Substitutions in an antibody against the PksL carrier domain

The target is the carrier domain of polyketide synthase PksL from Bacillus subtilis: SEAEQFVSQLIAEKINKPVEQVEKQVGYYQMGLNSSGLLEVVETISDKIGESLSPTLLFEHTTIAELSAFLAEEY

The starting antibody Fv, numbered sequentially along each chain, is: VH: QVQLVQSGAEVKKPGASVKVSCKAFGYTFTSHLLHWVRQAPGQGLEWVGWIKPNNGETNYAQKFQGRVTMTRDTSISTAYMELSRLRSDDTAVYYCARFVHPSRKRPLRGYWGQGTMVTVSS VL: DIQMTQSPSSVSASVGDRVTIACRASQSIRKYLNWYQQRPGKAPQLLIYAASNLLSGVPSRFSGSGSGTDFTLTINSLQPEDFATYYCQQYFTATWTFGGGTKLEIK

In silico complex, binder last:
């Protein structure tokens, strides 16, 4: 999906890996993101959609698959 | 259309327990943290804790640790807060609430339940 | 935990006045601050999120500003329906904390 591709690419950039190596069913901390990295992801998504999302969004949706489904449903 | 509907008022004696329910409508119950907040008469808002409905994970304010238990039943989109060993200073209105995520697809509406008055008196 | 300090605790004002309410966080919460209005006997209602964004349907006489640790709610040209209690609340973390509230009373 477009949302999944966007989120995957964003996460790949934050962990310095090719997007093809990003696992969509794995928690962000297992992939090497820290709290500041997660906040930056939220802020980038917020800018993309033009709305200020909760800074704890990725705590509520802990995998790329979960977050992408939420974004697709809401945006 | 997001709505949180809580159970009715309760009167309890010191030492008893109370369990308040909060039924969610109009959104995917398992996709959002649900917070509990209380307000004693004439006082401010006090955070009690949250539950993550998809897996049951909880986090309680230190003041309530050991006395509060938050649970949920995802089949009926309902969360519960149980407070034990009640004292008179637990007299308060208890609210469930979720964070507002603005969305083009859904109108912004009250994301707080109507409140449940719990009165603890001897 | 992030402490939220709100001042004043009450203010007496007249219709048409400009009122300013302050909220200070014990550490940076960036922009992640809500402002609520609460009328007696009712649940709090969100007015402003992310420090300055008005919810749909909130009158433009309400405005919020600030980032980091110092935040302000301003009501320009106070109306009779604005007499209520106002709370700030940080949501930078999932462990929500609220200011002590500001009761706005008619003079």
């Amino acid at each position: 999906s477009e949302a999944e591709q966007f989120v995957s690419q964003l996460i790949a950039e934050k962990i310095n890996k090719p997007v093809e190596q990003v696992e969509k069913q794995v928690g962000y901390y297992q992939m090497g993101l820290n709290s500041s990295g997660l906040l930056e992801v939220v802020e980038t998504i917020s800018d993309k959609i033009g709305e200020s999302l909760s800074p704890t969004l990725l705590f509520e949706h802990t995998t790329i698959a979960e977050l992408s489904a939420f974004l697709a449903e809401e945006y | 259309q997001v709505q949180l509907v809580q159970s009715g008022a309760e009167v309890k004696k010191p030492g008893a327990s109370v369990k308040v329910s909060c039924k969610a409508f109009g959104y995917t119950f398992t996709s959002h943290l649900l917070h509990w907040v209380r307000q004693a008469p004439g006082q401010g808002l006090e955070w009690v804790g949250w539950i993550k409905p998809n897996n049951g994970e909880t986090n309680y304010a230190q003041k309530f640790q050991g006395r509060v238990t938050m649970t949920r039943d995802t089949s009926i989109s309902t969360a519960y807060m149980e407070l034990s060993r009640l004292r008179s200073d637990d007299t308060a209105v208890y609210y469930c609430a979720r964070f507002v995520h603005p969305s083009r697809k859904r109108p912004l509406r009250g994301y707080w339940g109507q409140g449940t008055m719990v009165t603890v008196s001897s | 935990d992030i402490q939220m300090t709100q001042s004043p605790s009450s203010v007496s004002a007249s219709v048409g006045d400009r009122v300013t309410i302050a909220c200070r966080a014990s550490q940076s919460i960036r922009k992640y601050l809500n402002w609520y209005q609460q009328r007696p006997g009712k649940a709090p209602q969100l007015l402003i999120y992310a420090a300055s964004n008005l919810l749909s349907g909130v009158p433009s006489r309400f405005s919020g500003s600030g980032s980091g640790t110092d935040f302000t709610l301003t009501i320009n040209s106070l109306q009779p329906e604005d007499f209520a209690t106002y709370y700030c609340q940080q949501y930078f973390t999932a462990t929500w904390t609220f200011g002590g509230g500001t009761k706005l009373e008619i003079k």

All structures and outcomes here are predictions from a structural model, plausible but never measured.

Trial 1. Heavy K52->N shortens a CDR-H2 residue that hydrogen-bonds to the backbone of target F59. Predicted affinity stays about the same, so the starting design remains the running best. Asparagine makes the same bond, which suggests that this contact needs no positive charge.

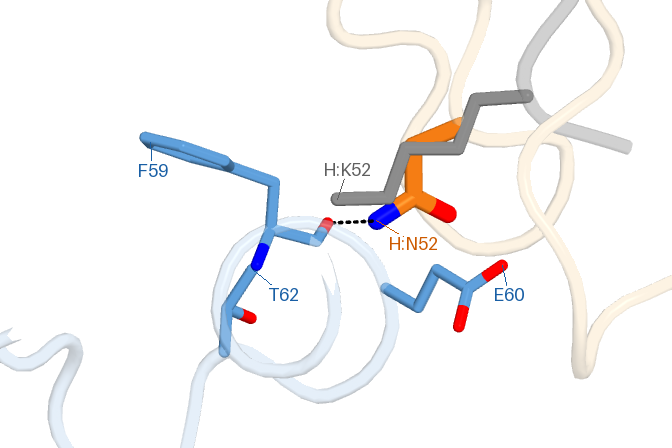
Heavy K52->N, with the old side chain gray, the new one orange, and target F59, E60 and T62 blue. The close-ups each come from a single predicted structure, whose polar contacts are dashed; some don't hold up in repeat predictions, and the text doesn't count them.

Trial 2. Light R30->Y and Y32->Q alter CDR-L1, where R30 forms a salt bridge with target E43, Y32 hydrogen-bonds to E43 and rests on P55, and both touch L39. The pair probably binds far more loosely than the running best and is dropped. The new pose is too uncertain to interpret, though disrupting both links to E43 is a plausible cause.

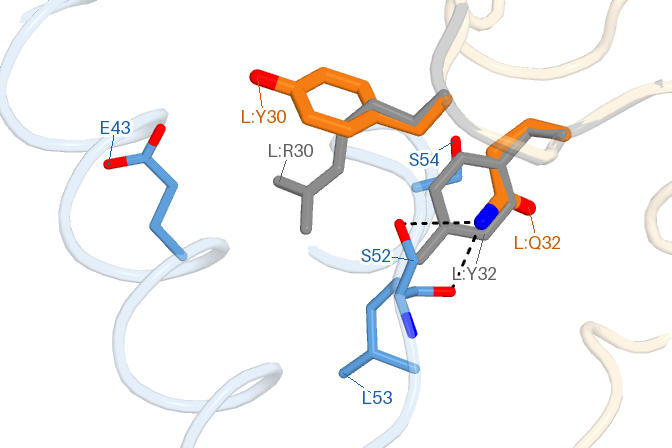
Light R30->Y and Y32->Q with target E43, S52, L53 and S54, the old binder overlaid on the new pose.

Trial 3. Heavy S31->G removes the side chain of a CDR-H1 residue whose backbone hydrogen-bonds to target H61. This form is predicted to grip about as tightly and is not kept. Glycine only grazes target H61 and F70, but new CDR-H3 contacts may offset the lost bond.

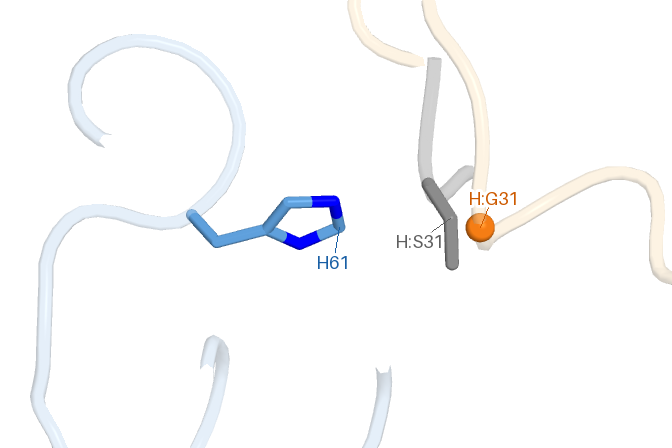
Heavy S31->G with target H61.

Trial 4. Heavy K105->R changes a CDR-H3 residue that lies against target E73 and bonds to its backbone. The substitution leaves a roughly equal binder in the model, and lysine stays. Arginine leaves E73 and just brushes target I49, so the E73 contact seems replaceable.

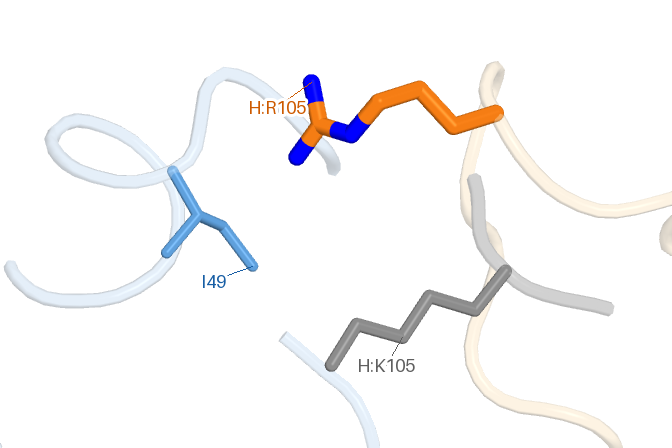
Heavy K105->R with target I49, the old binder overlaid on the new pose.

Trial 5. Heavy S31->T and V100->I enlarge the residue bonded to target H61 and a CDR-H3 residue with no lasting target contact. Predicted affinity hardly moves, and neither is kept. T31 retains the backbone bond and I100 remains unengaged, so the added carbons apparently contribute little.

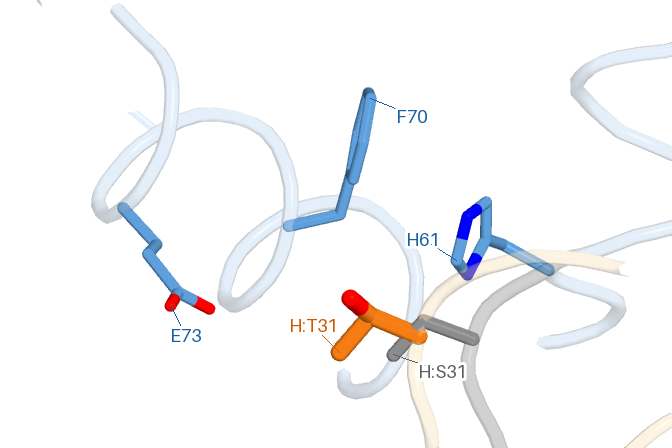
Heavy S31->T with target H61, F70 and E73.

Trial 6. Heavy F99->E and H101->Q replace two CDR-H3 rings that touch target S54, with H101 also touching F70. This variant is predicted to bind more tightly and becomes the running best. E99 hydrogen-bonds to target S54 and T56, while Q101 bonds to E60 and the S54 backbone and nestles against L53, L57 and F70. Together, these polar links probably outweigh the repulsion between heavy E99 and target E60.

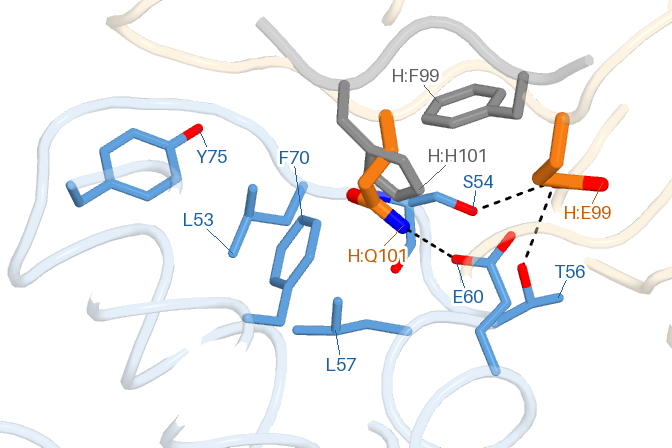
Heavy F99->E and H101->Q with target L53, S54, T56, L57, E60, F70 and Y75.

Trial 7. Heavy E99->R reverses the charge bonded to target S54 and T56, while light F92->W enlarges a CDR-L3 ring on target L39. This form is predicted to grip far less tightly and is discarded. R99 gains a salt bridge with target E60 and W92 reaches P55, but the former hydrogen bonds of heavy E99 and Q101 disappear. Losing that network may cost more than the bridge returns, although W92 could share the blame.

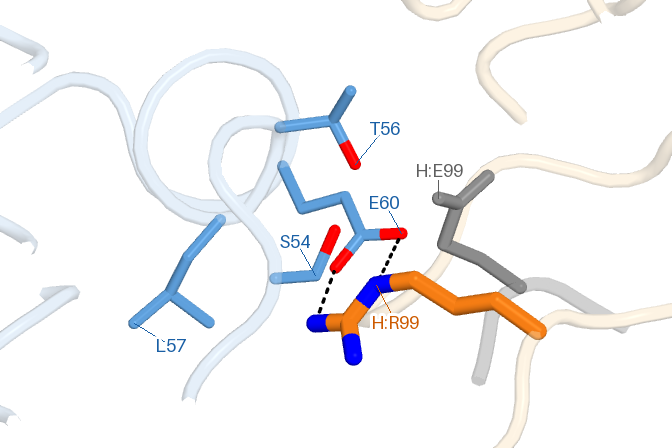
Heavy E99->R with target S54, T56, L57 and E60.

Trial 8. Heavy E99->H changes only the glutamate bonded to target S54 and T56. It leaves a weaker predicted binder, so E99 stays. Histidine leans on S54 but makes neither bond, supporting the idea that this position benefits from a good acceptor for the target's hydroxyls.

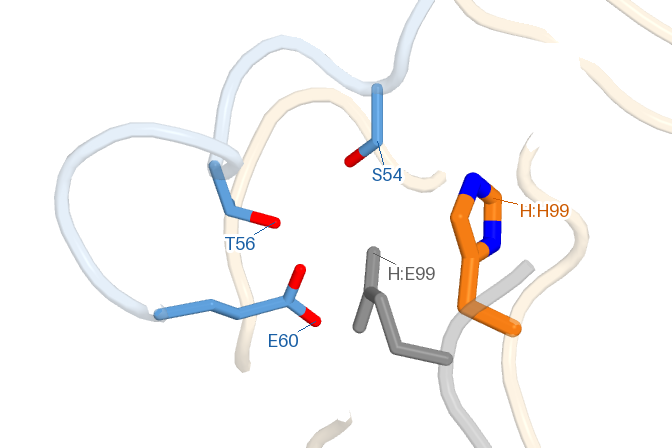
Heavy E99->H with target S54, T56 and E60.

Trial 9. Heavy K52->N returns, now alongside heavy E99 and Q101, replacing the lysine bonded to the target F59 backbone. Predicted affinity is essentially unchanged, and the running best stands. N52 preserves the bond, which may be all this position requires. A new bond from heavy N54 to target E66 brings no evident net gain.

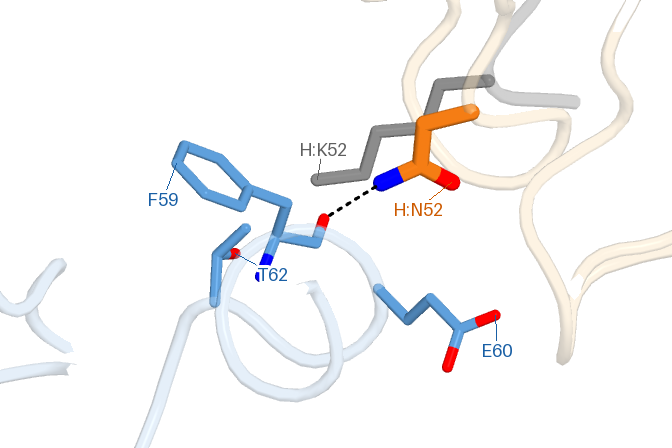
Heavy K52->N with target F59, E60 and T62.

Trial 10. Heavy S31->R replaces the residue bonded to target H61, and light A50->H enlarges a CDR-L2 residue that skims target S52. The pair is probably indistinguishable from the running best and is set aside. R31 trades its backbone bond for packing against H61 and a salt bridge with target E73, while H50 hydrogen-bonds to S52. These gains may merely repay the lost bond and the cost of shedding water.

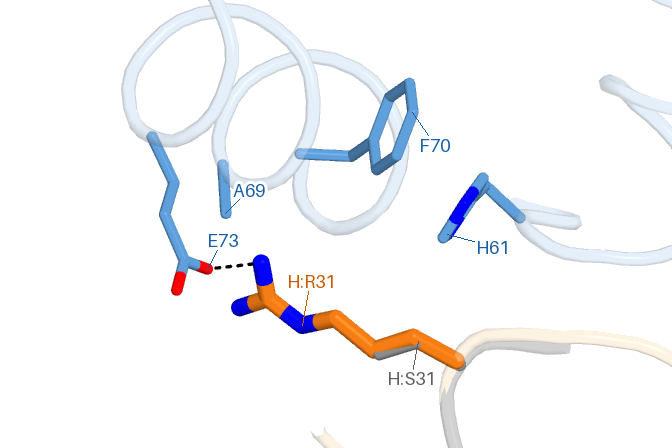
Heavy S31->R with target H61, A69, F70 and E73.

Trial 11. Heavy R104->A trims a CDR-H3 residue that bonds to the backbones of target I49 and E74 and rests on Y75. The alanine form is predicted to grip slightly more tightly and becomes the running best. It loses the I49 bond but keeps the other two contacts. Perhaps holding a long, flexible arginine in place costs more than that bond provides.

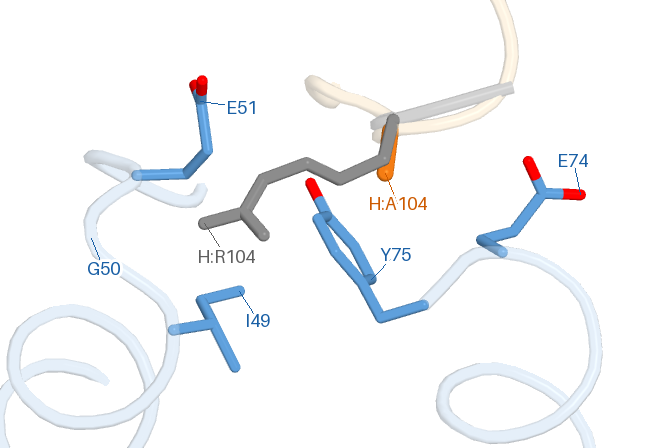
Heavy R104->A with target I49, G50, E51, E74 and Y75.

Trial 12. Heavy S31->T and K52->N together change the residues bonded to target H61 and F59. They leave a slightly stronger predicted binder, and both carry forward. The two bonds persist, heavy L33 gains contact with target T56 and light A94 with F59, while heavy Q101 loses some packing. Neither substitution shows a benefit in earlier trials, and these mixed shifts do not clearly explain the gain.

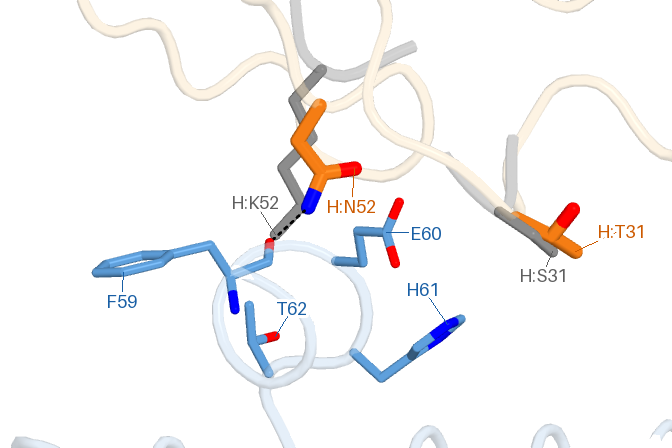
Heavy S31->T and K52->N with target F59, E60, H61 and T62.

Trial 13. Heavy Q101->Y and A104->W put aromatic rings in CDR-H3, where Q101 bonds to target S54 and E60, and A104 meets E74 and Y75. Predicted affinity falls sharply, and both are dropped. Y101 bonds to E60 but not to the S54 backbone, and W104 gives up its contacts for a glancing touch on target E51. Heavy L33 and W50 also lose target F59, suggesting that one or both rings unseat the binder.

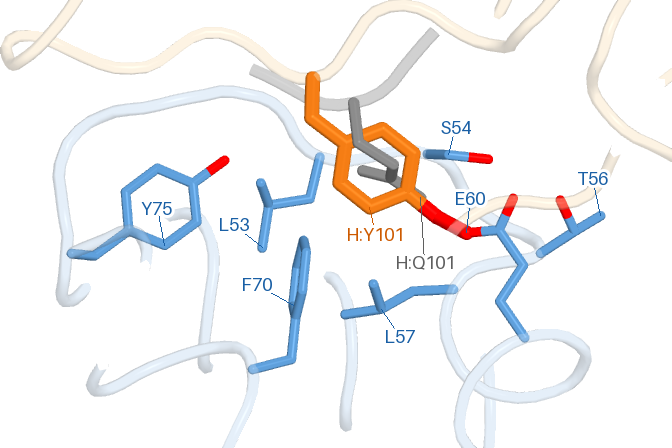
Heavy Q101->Y with target L53, S54, T56, L57, E60, F70 and Y75.

Trial 14. Light W96->F shrinks a CDR-L3 ring that has no consistent target contact. Binding is expected to be much like that of the running best, so tryptophan stays. F96 now touches target T56, but the contact seems too minor to matter.

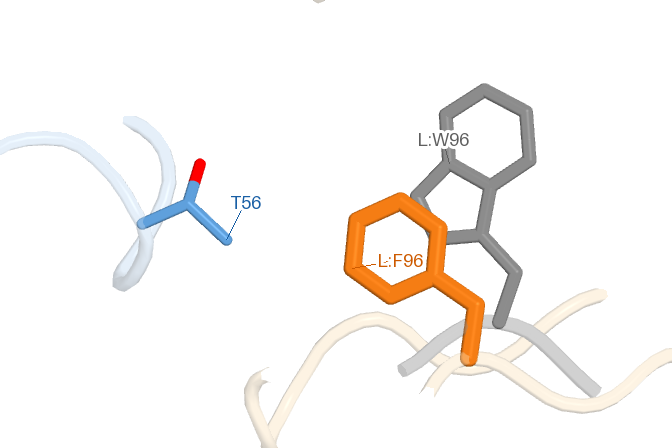
Light W96->F with target T56.

Trial 15. Heavy H32->Y changes a CDR-H1 residue that only just reaches target E60 and F70. The tyrosine form is modelled to grip slightly more tightly and becomes the running best. Y32 settles against F70, as do heavy T31 and Q101. The larger ring probably covers this hydrophobic helix residue more fully.

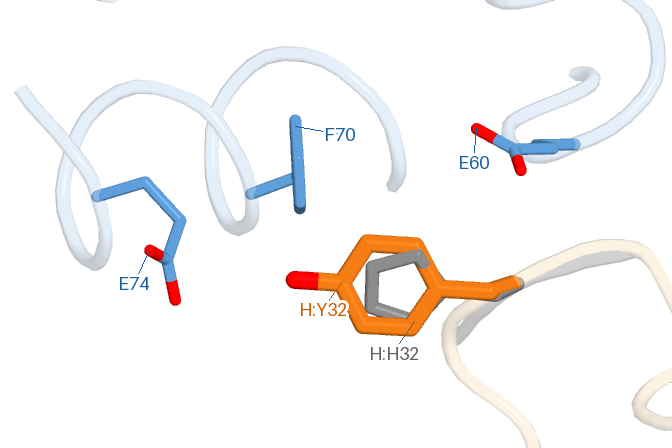
Heavy H32->Y with target E60, F70 and E74.

Trial 16. Light K31->Q neutralizes a CDR-L1 residue that grazes target S52, and light W96->F again shrinks the unengaged ring. They leave a slightly weaker predicted binder and are not kept. Q31 still grazes S52 and F96 meets target T56, but heavy T31 loses its bond to target H61 and heavy L33 leaves F59. The lost charge may matter, although W96->F was tried alone only on a different background.

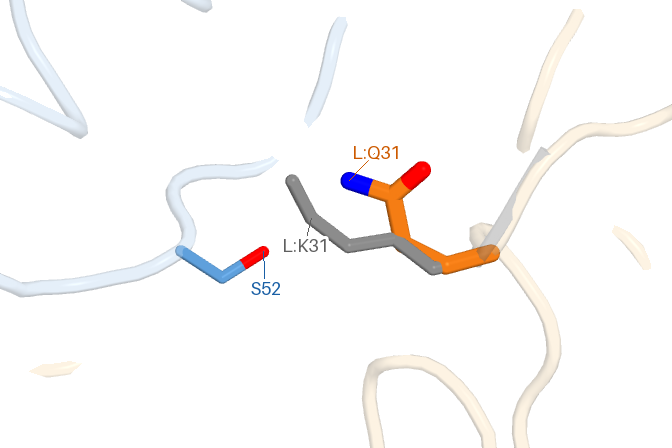
Light K31->Q with target S52.

Trial 17. Heavy N55->R lengthens a CDR-H2 residue in faint contact with target T62. Predicted affinity rises slightly, making this the running best. R55 lies along T62, hydrogen-bonds to it and forms a salt bridge with target E66. Its reach and charge likely suit this acidic spot, where it displaces no established bond.

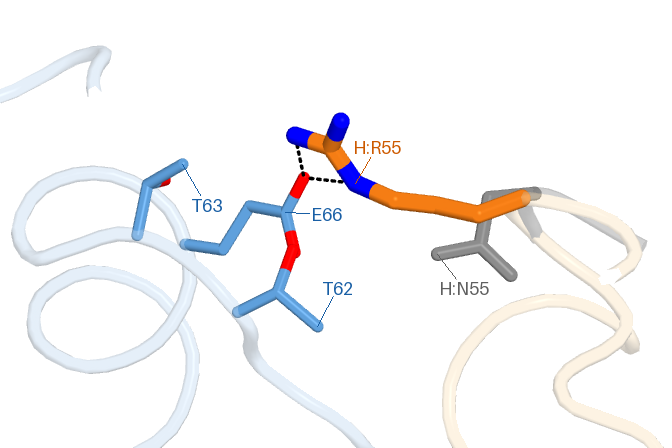
Heavy N55->R with target T62, T63 and E66.

Trial 18. Heavy S103->N changes a CDR-H3 residue bonded to target E74 and Y75, while light Y32->H replaces the ring that bonds to target E43 and covers L39 and P55. The pair is predicted to bind more loosely than the running best and is dropped. N103 stays near E74 and Y75, but light H32 shifts to target S52 and the L53 backbone. Giving up the tyrosine's contacts is a likely cost, though neither substitution is tested alone.

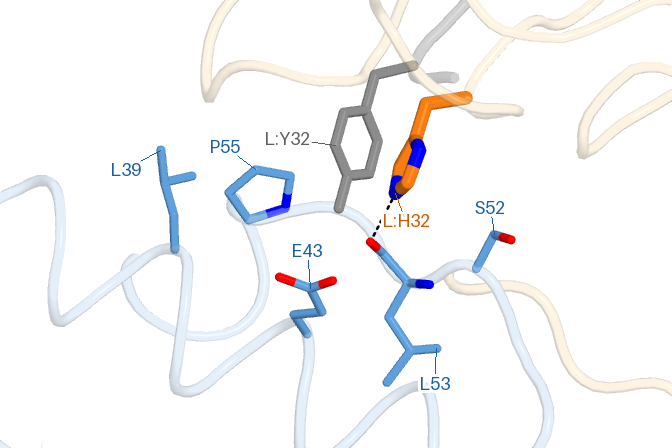
Light Y32->H with target L39, E43, S52, L53 and P55.

The overall best is the trial 17 design, which carries heavy S31->T, H32->Y, K52->N, N55->R, F99->E, H101->Q and R104->A and is predicted to bind far better than the start: VH: QVQLVQSGAEVKKPGASVKVSCKAFGYTFTTYLLHWVRQAPGQGLEWVGWINPNRGETNYAQKFQGRVTMTRDTSISTAYMELSRLRSDDTAVYYCAREVQPSAKRPLRGYWGQGTMVTVSS VL: DIQMTQSPSSVSASVGDRVTIACRASQSIRKYLNWYQQRPGKAPQLLIYAASNLLSGVPSRFSGSGSGTDFTLTINSLQPEDFATYYCQQYFTATWTFGGGTKLEIK

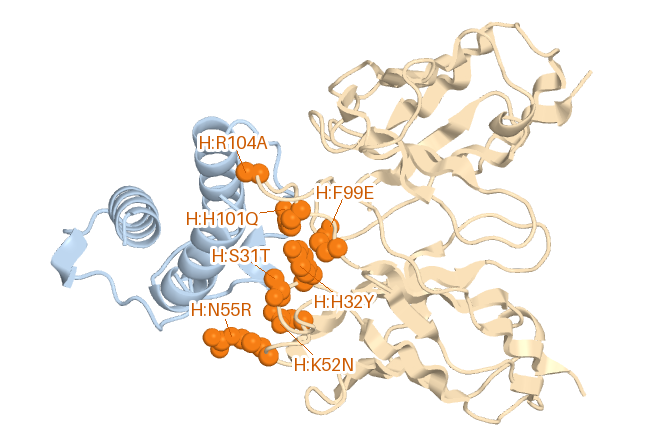
The whole final complex, with the target pale blue, the binder pale orange and side chains that differ from the start as orange spheres.

The predictions favor a polar CDR-H3 facing target S54, T56 and E60, with glutamate at heavy 99 paired with glutamine at heavy 101. Further along, the compact heavy P102, S103 and A104 hold target E74 and Y75 largely through backbone bonds, beside a salt bridge from heavy R106. Smaller predicted gains come from alanine at heavy 104, tyrosine at heavy 32 against target F70, arginine at heavy 55 near target E66, and heavy T31 and N52 together.

The favored designs also keep the target's hydrophobic residues covered. Heavy L33 and W50 sit on target F59, and the aromatic light Y32, Y91 and F92 cover target L39 and P55, while light R30 and Y32 engage target E43.

The predictions disfavor histidine at heavy 99. From paired substitutions only, they also argue against arginine there, bulky rings at heavy 101 and 104, and replacing light Y32. Although the target is acidic, an added salt bridge improves modelled binding only in the case where existing hydrogen bonds survive.